An aspartate on one of the target's helices stands out in this site: serine, threonine, arginine and phenylalanine side chains of the starting minibinder all converge on it. The target is a PPM-type phosphatase domain-containing protein from Polyangiaceae.

Target sequence: MKVSIDYLIIPKDGEQQSGDAVFTRRIDGVDLFVVIDALGHGDRAAETSAVGLDALAESSPTASVSELIDLLHTRLRGTRGAAAMVCVCKDGKLEGCSVGNVELLSLGTRIPWVPSPGILGASLRRTRLFEVQLTPGDRLILLSDGVSPRIDPSALRGQNAKEACRTLMSKYRRPHDDATVMVADIEP

Starting binder, 65 residues: MEVEVPVRLGGDEVTFTVPEDKVLQDPDFTPAPPVRIRDDDRRLEVRFLRSRTGRVFPNALRLLD

Folding the sequences together gives this model.
């Protein structure tokens, strides 16, 4: 079972750089996919999200979600901080954690996620991990704060991940924020 | 001079070869012009960013009209 991922990243209107970021990695059947939403916008926020990307790139292929959240929290100290959704998927078992306001929607299997309050790099008290078994044909949609979560995922049925990303940005983007959409499809 | 940037799209890792002057340089973060990329039947406009450790990431990735 593998995860097929597509995404778009659009900076806030008037900015050339985004404070949002996407990280994806597949090593030894483990899919790691993350959306980072750094506080602020422009160059400073882009630098913050790049620190997070470096931390993830350096992380162990076997790191747990909890270890990845701790790594991000530690490495983002001294920055303005970030929100993030961290997802690890192996053999259809999804484990994840959302710190702050990165949203997760699903089509197919219902995902029992709950946001953890806090800001990575600044304040983080209690993490709320979620876990669920996914099946082929399931779709995950990860959204930064620049995209409205008031979306019926079933309206994207019949669209591939590329088409779904286009629709999400076209219909639900908030141009006053950095906007990121990620569509992750579970394949056999 | 060119750099290679791996980007995972559609389940596969695709490596783009990008001129270095199209990548933002740490520490100034001066915006570089975007790179236009064809991915199957769609065209993308991508801005790249170099981190303080020298890694290159896509920072903006949008569809062209």
């Amino acid at each position: 079972m593998k995860v097929s991922i597509d995404y778009l990243i659009i900076p806030k209107d008037g900015e050339q750089q985004s404070g949002d970021a996407v990280f994806t990695r597949r090593i030894d059947g483990v899919d790691l996919f993350v959306v980072i939403d750094a506080l602020g916008h422009g160059d400073r926020a882009a630098e913050t999200s790049a620190v997070g990307l470096d931390a993830l790139a350096e992380s162990s292929p076997t790191a747990s979600v909890s270890e990845l959240i701790d790594l991000l929290h530690t490495r983002l100290r001294g920055t303005r901080g970030a929100a993030a959704m961290v997802c690890v998927c192996k053999d259809g078992k999804l484990e994840g954690c959302s710190v702050g306001n990165v949203e997760l929607l699903s089509l197919g299997t219902r995902i029992p996620w709950v946001p953890s309050p806090g800001i990575l790099g600044a304040s983080l008290r209690r993490t709320r991990l979620f876990e669920v078994q996914l099946t082929p044909g399931d779709r995950l949609i990860l959204l930064s704060d620049g995209v409205s979560p008031r979306i019926d995922p079933s309206a994207l049925r019949g669209q591939n991940a590329k088409e779904a990303c286009r629709t999400l940005m076209s219909k639900y983007r908030r141009p006053h924020d950095d906007a990121t959409v990620m569509v992750a499809d579970i394949e056999p | 001079m060119e750099v290679e940037v791996p980007v995972r799209l559609g389940g596969d890792e695709v490596t783009f070869t990008v001129p270095e002057d199209k990548v933002l340089q740490d520490p100034d973060f001066t915006p570089a012009p975007p790179v236009r990329i064809r991915d199957d039947d769609r065209r993308l406009e991508v801005r790249f960013l170099r981190s303080r450790t020298g890694r290159v990431f896509p920072n903006a990735l949008r569809l062209l009209d």

That aspartate is target Asp54. The site extends along its helix to Glu47 and across to the target's first strand, Val3 to Ile10, with Lys162 nearby. All structures and effects described here are computed predictions, assessed at the interface rather than measured. Each trial mutates the incumbent, the best binder so far.

## Trial 1

Asp40Tyr with Leu49Tyr: predicted binding deteriorates sharply versus the starting design. Binder position 40 trades its salt bridge with target Lys162 for contact with target Pro61, while position 49 leaves target Ala46 for Pro11 and Gln17. The whole binder shifts, perhaps to accommodate the larger rings. Neither mutation is kept.

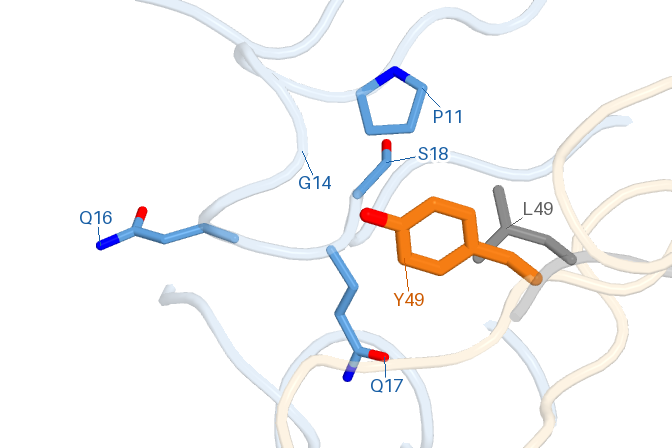
Leu49Tyr near target Pro11, Gln16 and Gln17, with the old binder laid onto the new pose; the old side chain is gray, the new one orange and target residues blue. Dashes in these pictures mark polar contacts in a single prediction; the text follows the consensus of the predictions, so the two can differ.

## Trial 2

With Arg47Lys, Phe57Tyr and Pro58Arg, the binder is expected to bind much less tightly. In the incumbent, Arg47 hydrogen-bonds to target Gln16, Phe57 rests against target Leu53 and Asp54, and Pro58 grazes target Tyr7 and Ile9. The variant cannot be placed reliably, so its contacts offer no explanation, and it is dropped.

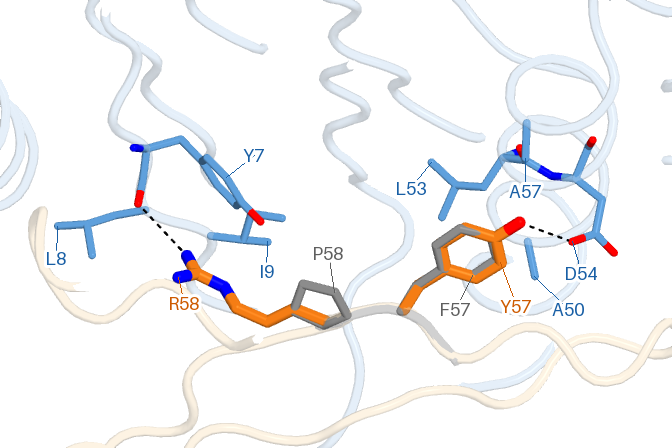
Phe57Tyr and Pro58Arg with target Tyr7, Ile9, Leu53 and Asp54.

## Trial 3

Modelling estimates that Pro31Phe, Asn59Leu and Leu61Val together diminish binding. Binder Phe31 loses the proline's contact with target Gln16. Binder Leu59 cannot make the asparagine's hydrogen bond to the backbone of target Ser18 and only skims the surface, whereas Val61 retains the backbone pairing with target Ile9. The losses at 31 and 59 are plausible causes. The incumbent stays.

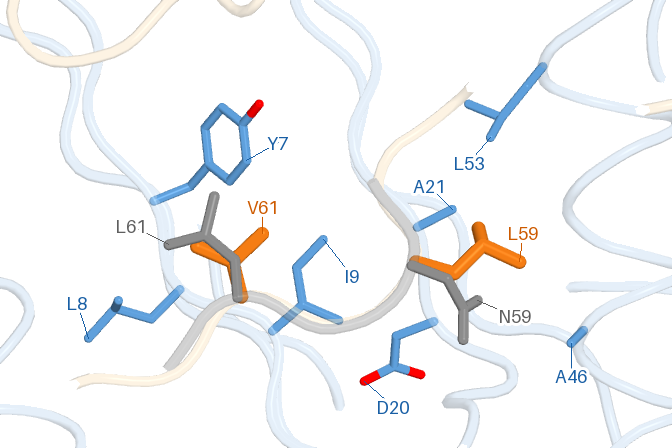
Asn59Leu and Leu61Val with target Tyr7, Leu8, Ile9 and Asp20.

## Trial 4

Phe29Leu, Arg52Ala and Ala60Pro likely make a looser binder than the incumbent. Binder position 29 stops leaning on target Asp43 and Glu47, and position 52 gives up its salt bridge to that glutamate. Binder Pro60 meets target Pro11 as the alanine does. This suggests a weakened hold around target Glu47, and the set is discarded.

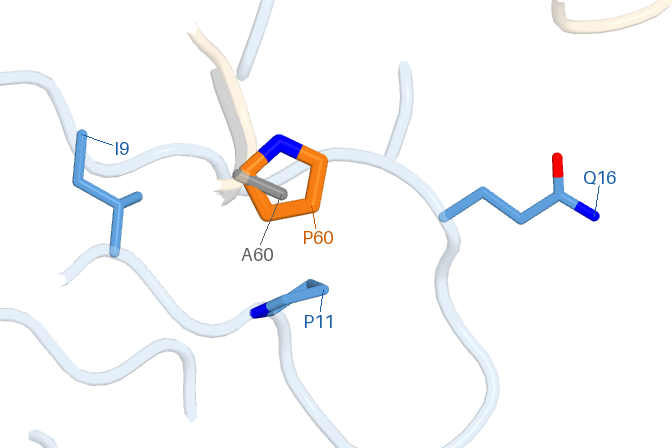
Ala60Pro with target Ile9, Pro11 and Gln16.

## Trial 5

Arg42Leu: modelled binding deteriorates versus the incumbent. Leucine still lies against target Lys162 and removes a pairing of positive charges, but it forfeits the salt bridge to target Asp6. Binder Asp39 also loses its bridge to target Lys162. Those attractions appear to outweigh the repulsion, so Arg42 stays.

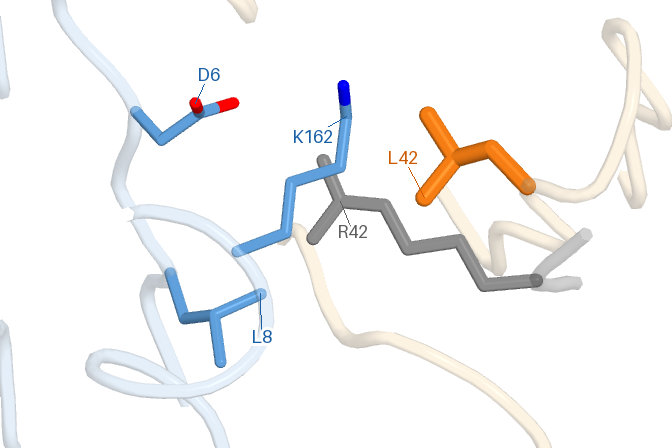
Arg42Leu with target Asp6, Leu8 and Lys162.

## Trial 6

With Arg52Gln and Phe57Ser, much weaker binding is expected. Glutamine lacks the charge that pairs binder Arg52 with target Glu47, and serine lacks the ring that covers target Leu53 and Asp54. Either loss could matter, but the variant's placement is too uncertain to tell. Neither goes forward.

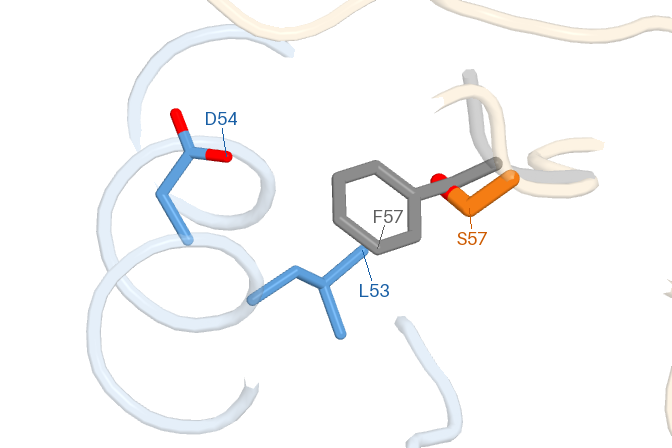
Phe57Ser beside target Leu53 and Asp54, with the variant laid onto the earlier design's pose.

## Trial 7

Modelling estimates that Lys22Arg with Val46Ala boosts binding. Neither position touches the target consistently, before or after, so the effect is presumably indirect. Binder Leu9 gains contact with target Asp6, and binder Arg47 gains a hydrogen bond to the backbone of target Gln16. However, binder Pro31 and Leu61 lose contact with target Gln16 and Leu8 respectively, leaving no clear explanation. This variant becomes the incumbent.

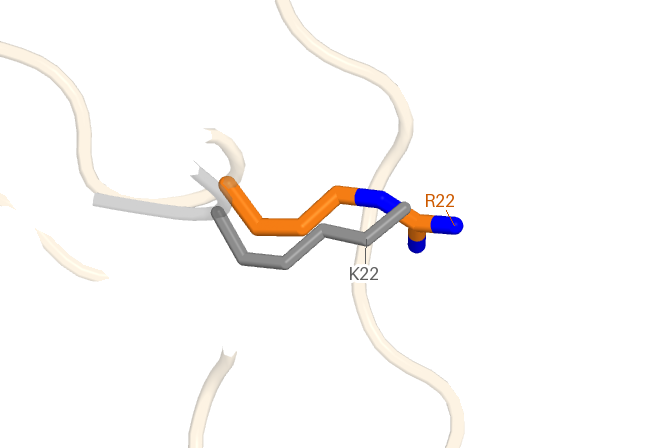
Lys22Arg, with no target residue close enough to be drawn.

## Trial 8

Pro33Ser, Phe57Arg and Asn59Gln likely make a far looser binder. The binder sits differently: its Arg57 only brushes target Ala46, abandoning target Leu53 and Asp54, and its Gln59 moves from target Gln17 and Ser18 to Ile9 and the backbone of Val22. Binder position 33 stays off the interface. The mutated strand seems no longer to suit its original seat, and all three are dropped.

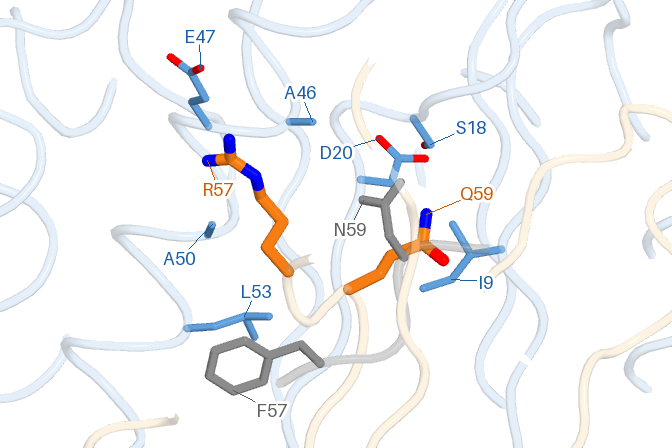
Asn59Gln and Phe57Arg with target Ile9, Ser18, Ala46 and Leu53.

## Trial 9

Arg42Gln: computed binding falls steeply versus the incumbent. Like leucine, glutamine keeps contact with target Lys162 but loses the salt bridge to target Asp6. Since both a nonpolar and a neutral polar replacement fare worse, arginine's charge probably matters here. The incumbent is unchanged.

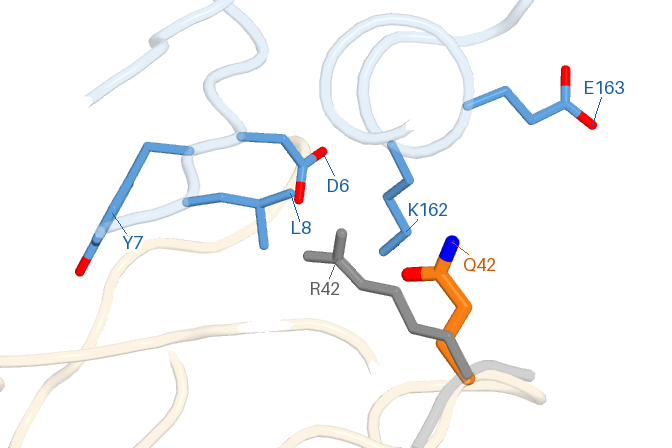
Arg42Gln with target Asp6, Leu8 and Lys162.

## Trial 10

With Asp26Asn, Ile37Leu and Thr53Ser, the binder is expected to bind more tightly. Binder Asp26 holds a negative charge near target Glu47, whereas neutral Asn26 settles against it. Binder Ser53 keeps the hydrogen bond to target Asp54 and adds a backbone-mediated one, while position 37 remains off the interface. Elsewhere, binder Asp65 gains a backbone hydrogen bond with target Arg166. Reduced repulsion and added hydrogen bonding may both contribute. All three mutations enter the incumbent.

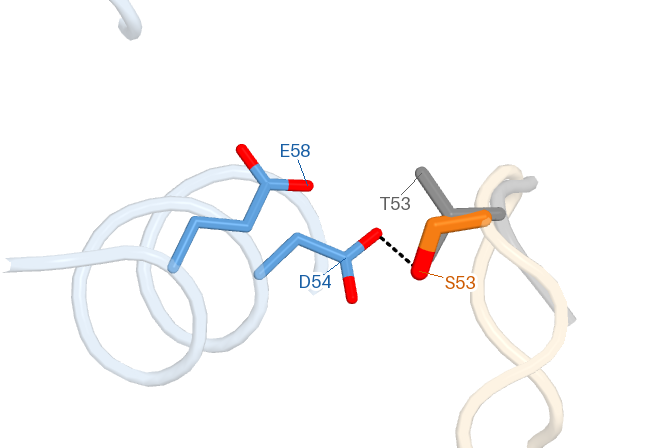
Thr53Ser with target Asp54 and Glu58.

## Trial 11

Modelling estimates that Arg52Lys with Asp65Pro leaves binding about the same. Binder Lys52 preserves the salt bridge to target Glu47, suggesting that either positive side chain can serve. Binder Pro65 loses the backbone hydrogen bond with target Arg166, at no evident net cost to the pair. The incumbent is retained.

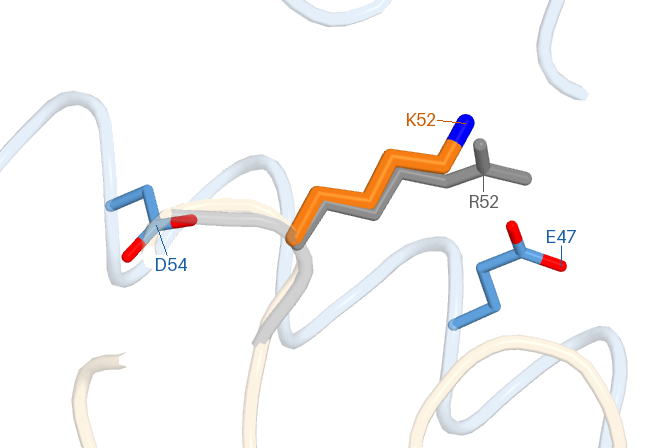
Arg52Lys with target Glu47 and Asp54.

## Trial 12

Ser51Lys and Leu63Asn likely loosen binding greatly. In the incumbent, Ser51 hydrogen-bonds to target Asp54, and Leu63 nestles against target Leu8 and Arg166. Lysine may be too long for the serine's place despite its complementary charge, and asparagine offers less nonpolar surface than leucine. No dependable bound arrangement emerges to test either idea, and both mutations are discarded.

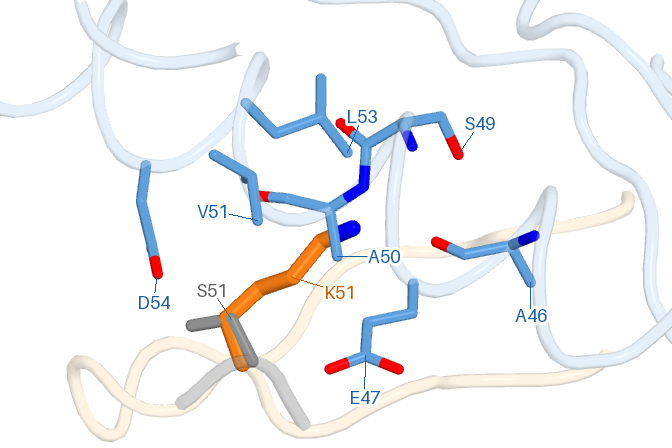
Ser51Lys near target Glu47, Ala50 and Asp54, with the variant laid onto the earlier design's pose.

## Trial 13

Arg42Lys, Ala60Val and Leu61Ile: predicted binding deteriorates sharply. Binder Val60 still meets target Pro11, and Ile61 keeps its backbone pairing with target Ile9. Binder Lys42, however, disengages from target Asp6 and Lys162, and binder Asp39 and Asp40 lose their salt bridges to the latter. Arginine's reach and broad charged group may matter beyond charge alone, though the accompanying mutations could contribute. The incumbent stands.

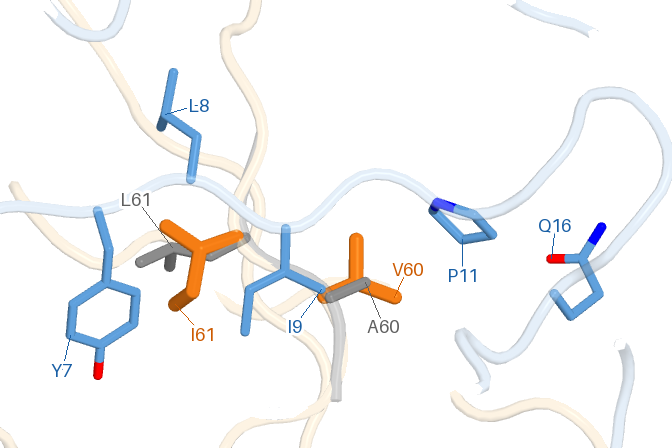
Leu61Ile and Ala60Val with target Tyr7, Leu8, Ile9 and Pro11.

## Trial 14

With Phe16Val, tighter binding is expected. Neither side chain at this position on the binder's second strand makes lasting contact with the target. Instead, binder Arg8 leaves target Val3 and Asp31, moves away from the like charge of target Arg26, and lies against target Ile5 and Tyr7, forming a backbone hydrogen bond with the tyrosine. The smaller valine may let the binder's first strand resettle. This variant is the new incumbent.

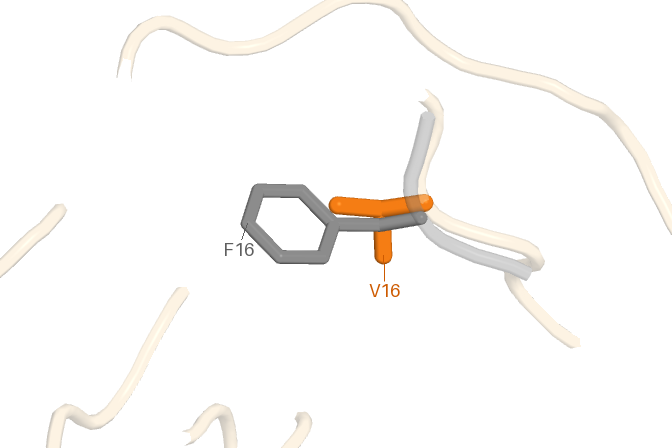
Phe16Val, with no target residue near enough to be drawn.

## Trial 15

Modelling estimates that Asn26Asp, Thr30Val and Phe57Arg greatly diminish binding. The set restores a negative charge at the position facing target Glu47 and replaces the ring over target Leu53 with a charged chain. Binder Thr30 has no regular target partner to lose. The charge changes are plausible causes, but the variant has no trustworthy placement, and it is set aside.

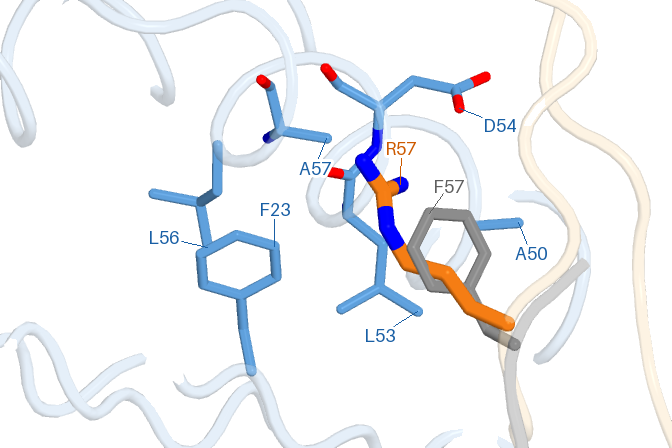
Phe57Arg near target Leu53, Asp54 and Ala57, with the variant laid onto the earlier design's pose.

## Trial 16

Gly10His and Gly11Tyr likely make a much looser binder. The incumbent's loop glycines form backbone hydrogen bonds with target Asp6 and Ile5. Binder His10 now bonds to target Ile5, Asp6 and Lys162, and Tyr11 reaches target Lys2, Ser4 and Glu187. Yet binder Arg8 retreats from target Tyr7 to Val3 and Asp31. The new contacts may come at the price of straining a turn suited to glycine. The glycines stay.

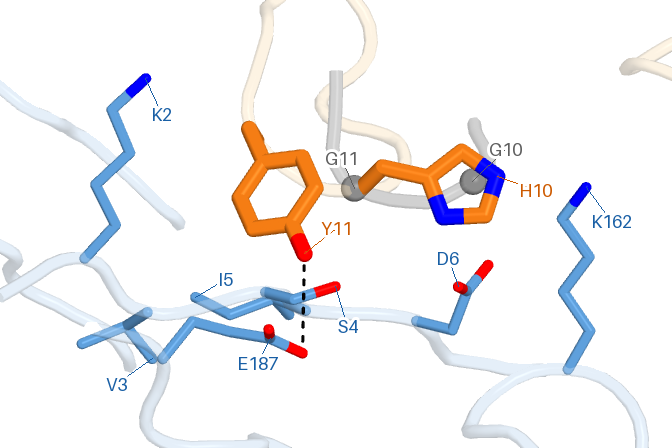
Gly11Tyr and Gly10His near target Ser4, Asp6, Lys162 and Glu187, with the old binder laid onto the new pose.

## Trial 17

Asp39Glu, Ser51Thr and Asp65Glu: modelled binding declines versus the incumbent. Binder Thr51 keeps the hydrogen bond to target Asp54 and adds contact with target Ala50. However, binder Glu39 loses the salt bridge to target Lys162, and Glu65 lets go of target Arg166. Binder Leu24 and Leu49 also lose packing. Even these conservative changes seem to disturb the fit, and none is kept.

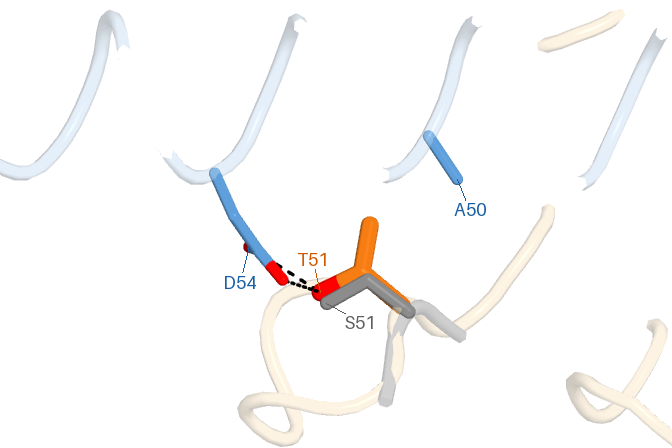
Ser51Thr with target Ala50 and Asp54.

## Trial 18

With Leu49Pro, Arg55Glu and Phe57Arg, the binder is expected to bind far less tightly. Proline may disrupt the strand that meets target Ala46, glutamate reverses a charge paired with target Asp54 and Glu58, and the ring against target Leu53 is removed. These remain inferences, because the prediction settles on no reliable complex. The incumbent is retained.

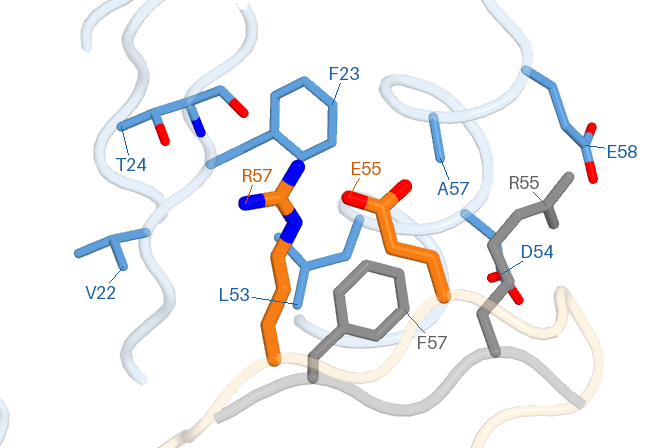
Phe57Arg and Arg55Glu near target Leu53, Asp54 and Glu58, with the variant laid onto the earlier design's pose.

## What the predictions favor

The best design comes from trial 14 and carries Phe16Val, Lys22Arg, Asp26Asn, Ile37Leu, Val46Ala and Thr53Ser. It is predicted to bind far better than the start, with a confidently modelled interface.

Final binder: MEVEVPVRLGGDEVTVTVPEDRVLQNPDFTPAPPVRLRDDDRRLEARFLRSRSGRVFPNALRLLD

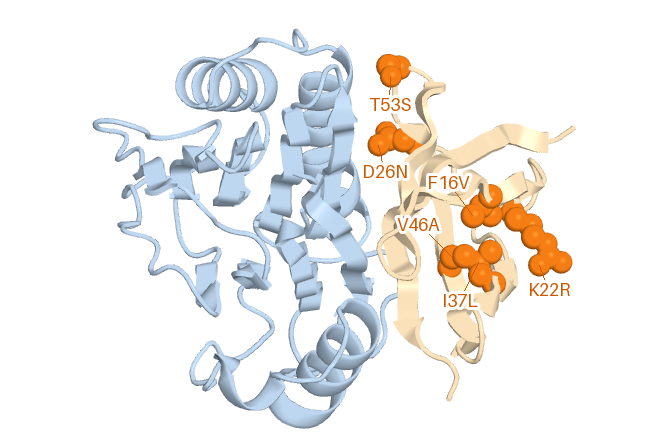
The final complex, with the target pale blue, the binder pale orange and side chains that differ from the start as orange spheres.

Along the target's acidic helix, the predictions favor small hydroxyl side chains at binder positions 51 and 53 for target Asp54, arginine at 55, and arginine or lysine at 52. Beside target Glu47, they favor neutral Asn26 and aromatic Phe29 on the binder. Binder Phe57 covers target Leu53, and every variant replacing it fares far worse, although none changes it alone.

Along the target's first strand, they favor binder glycines at 10 and 11, backbone pairing from 61 and leucine at 63, with binder Asn59 bonding to target Ser18 nearby. The most direct evidence for a contact supports binder Arg42, which bridges to target Asp6 while binder Asp39 and Asp40 engage target Lys162. Positions away from the interface also deserve attention, as Phe16Val shows.

The predictions argue against replacing binder Arg42 or Phe57, facing the acidic helix with negative charge, and putting bulky side chains at binder positions 10, 11 or 51. Apart from Arg42, these cautions rest on mutations tried in combination.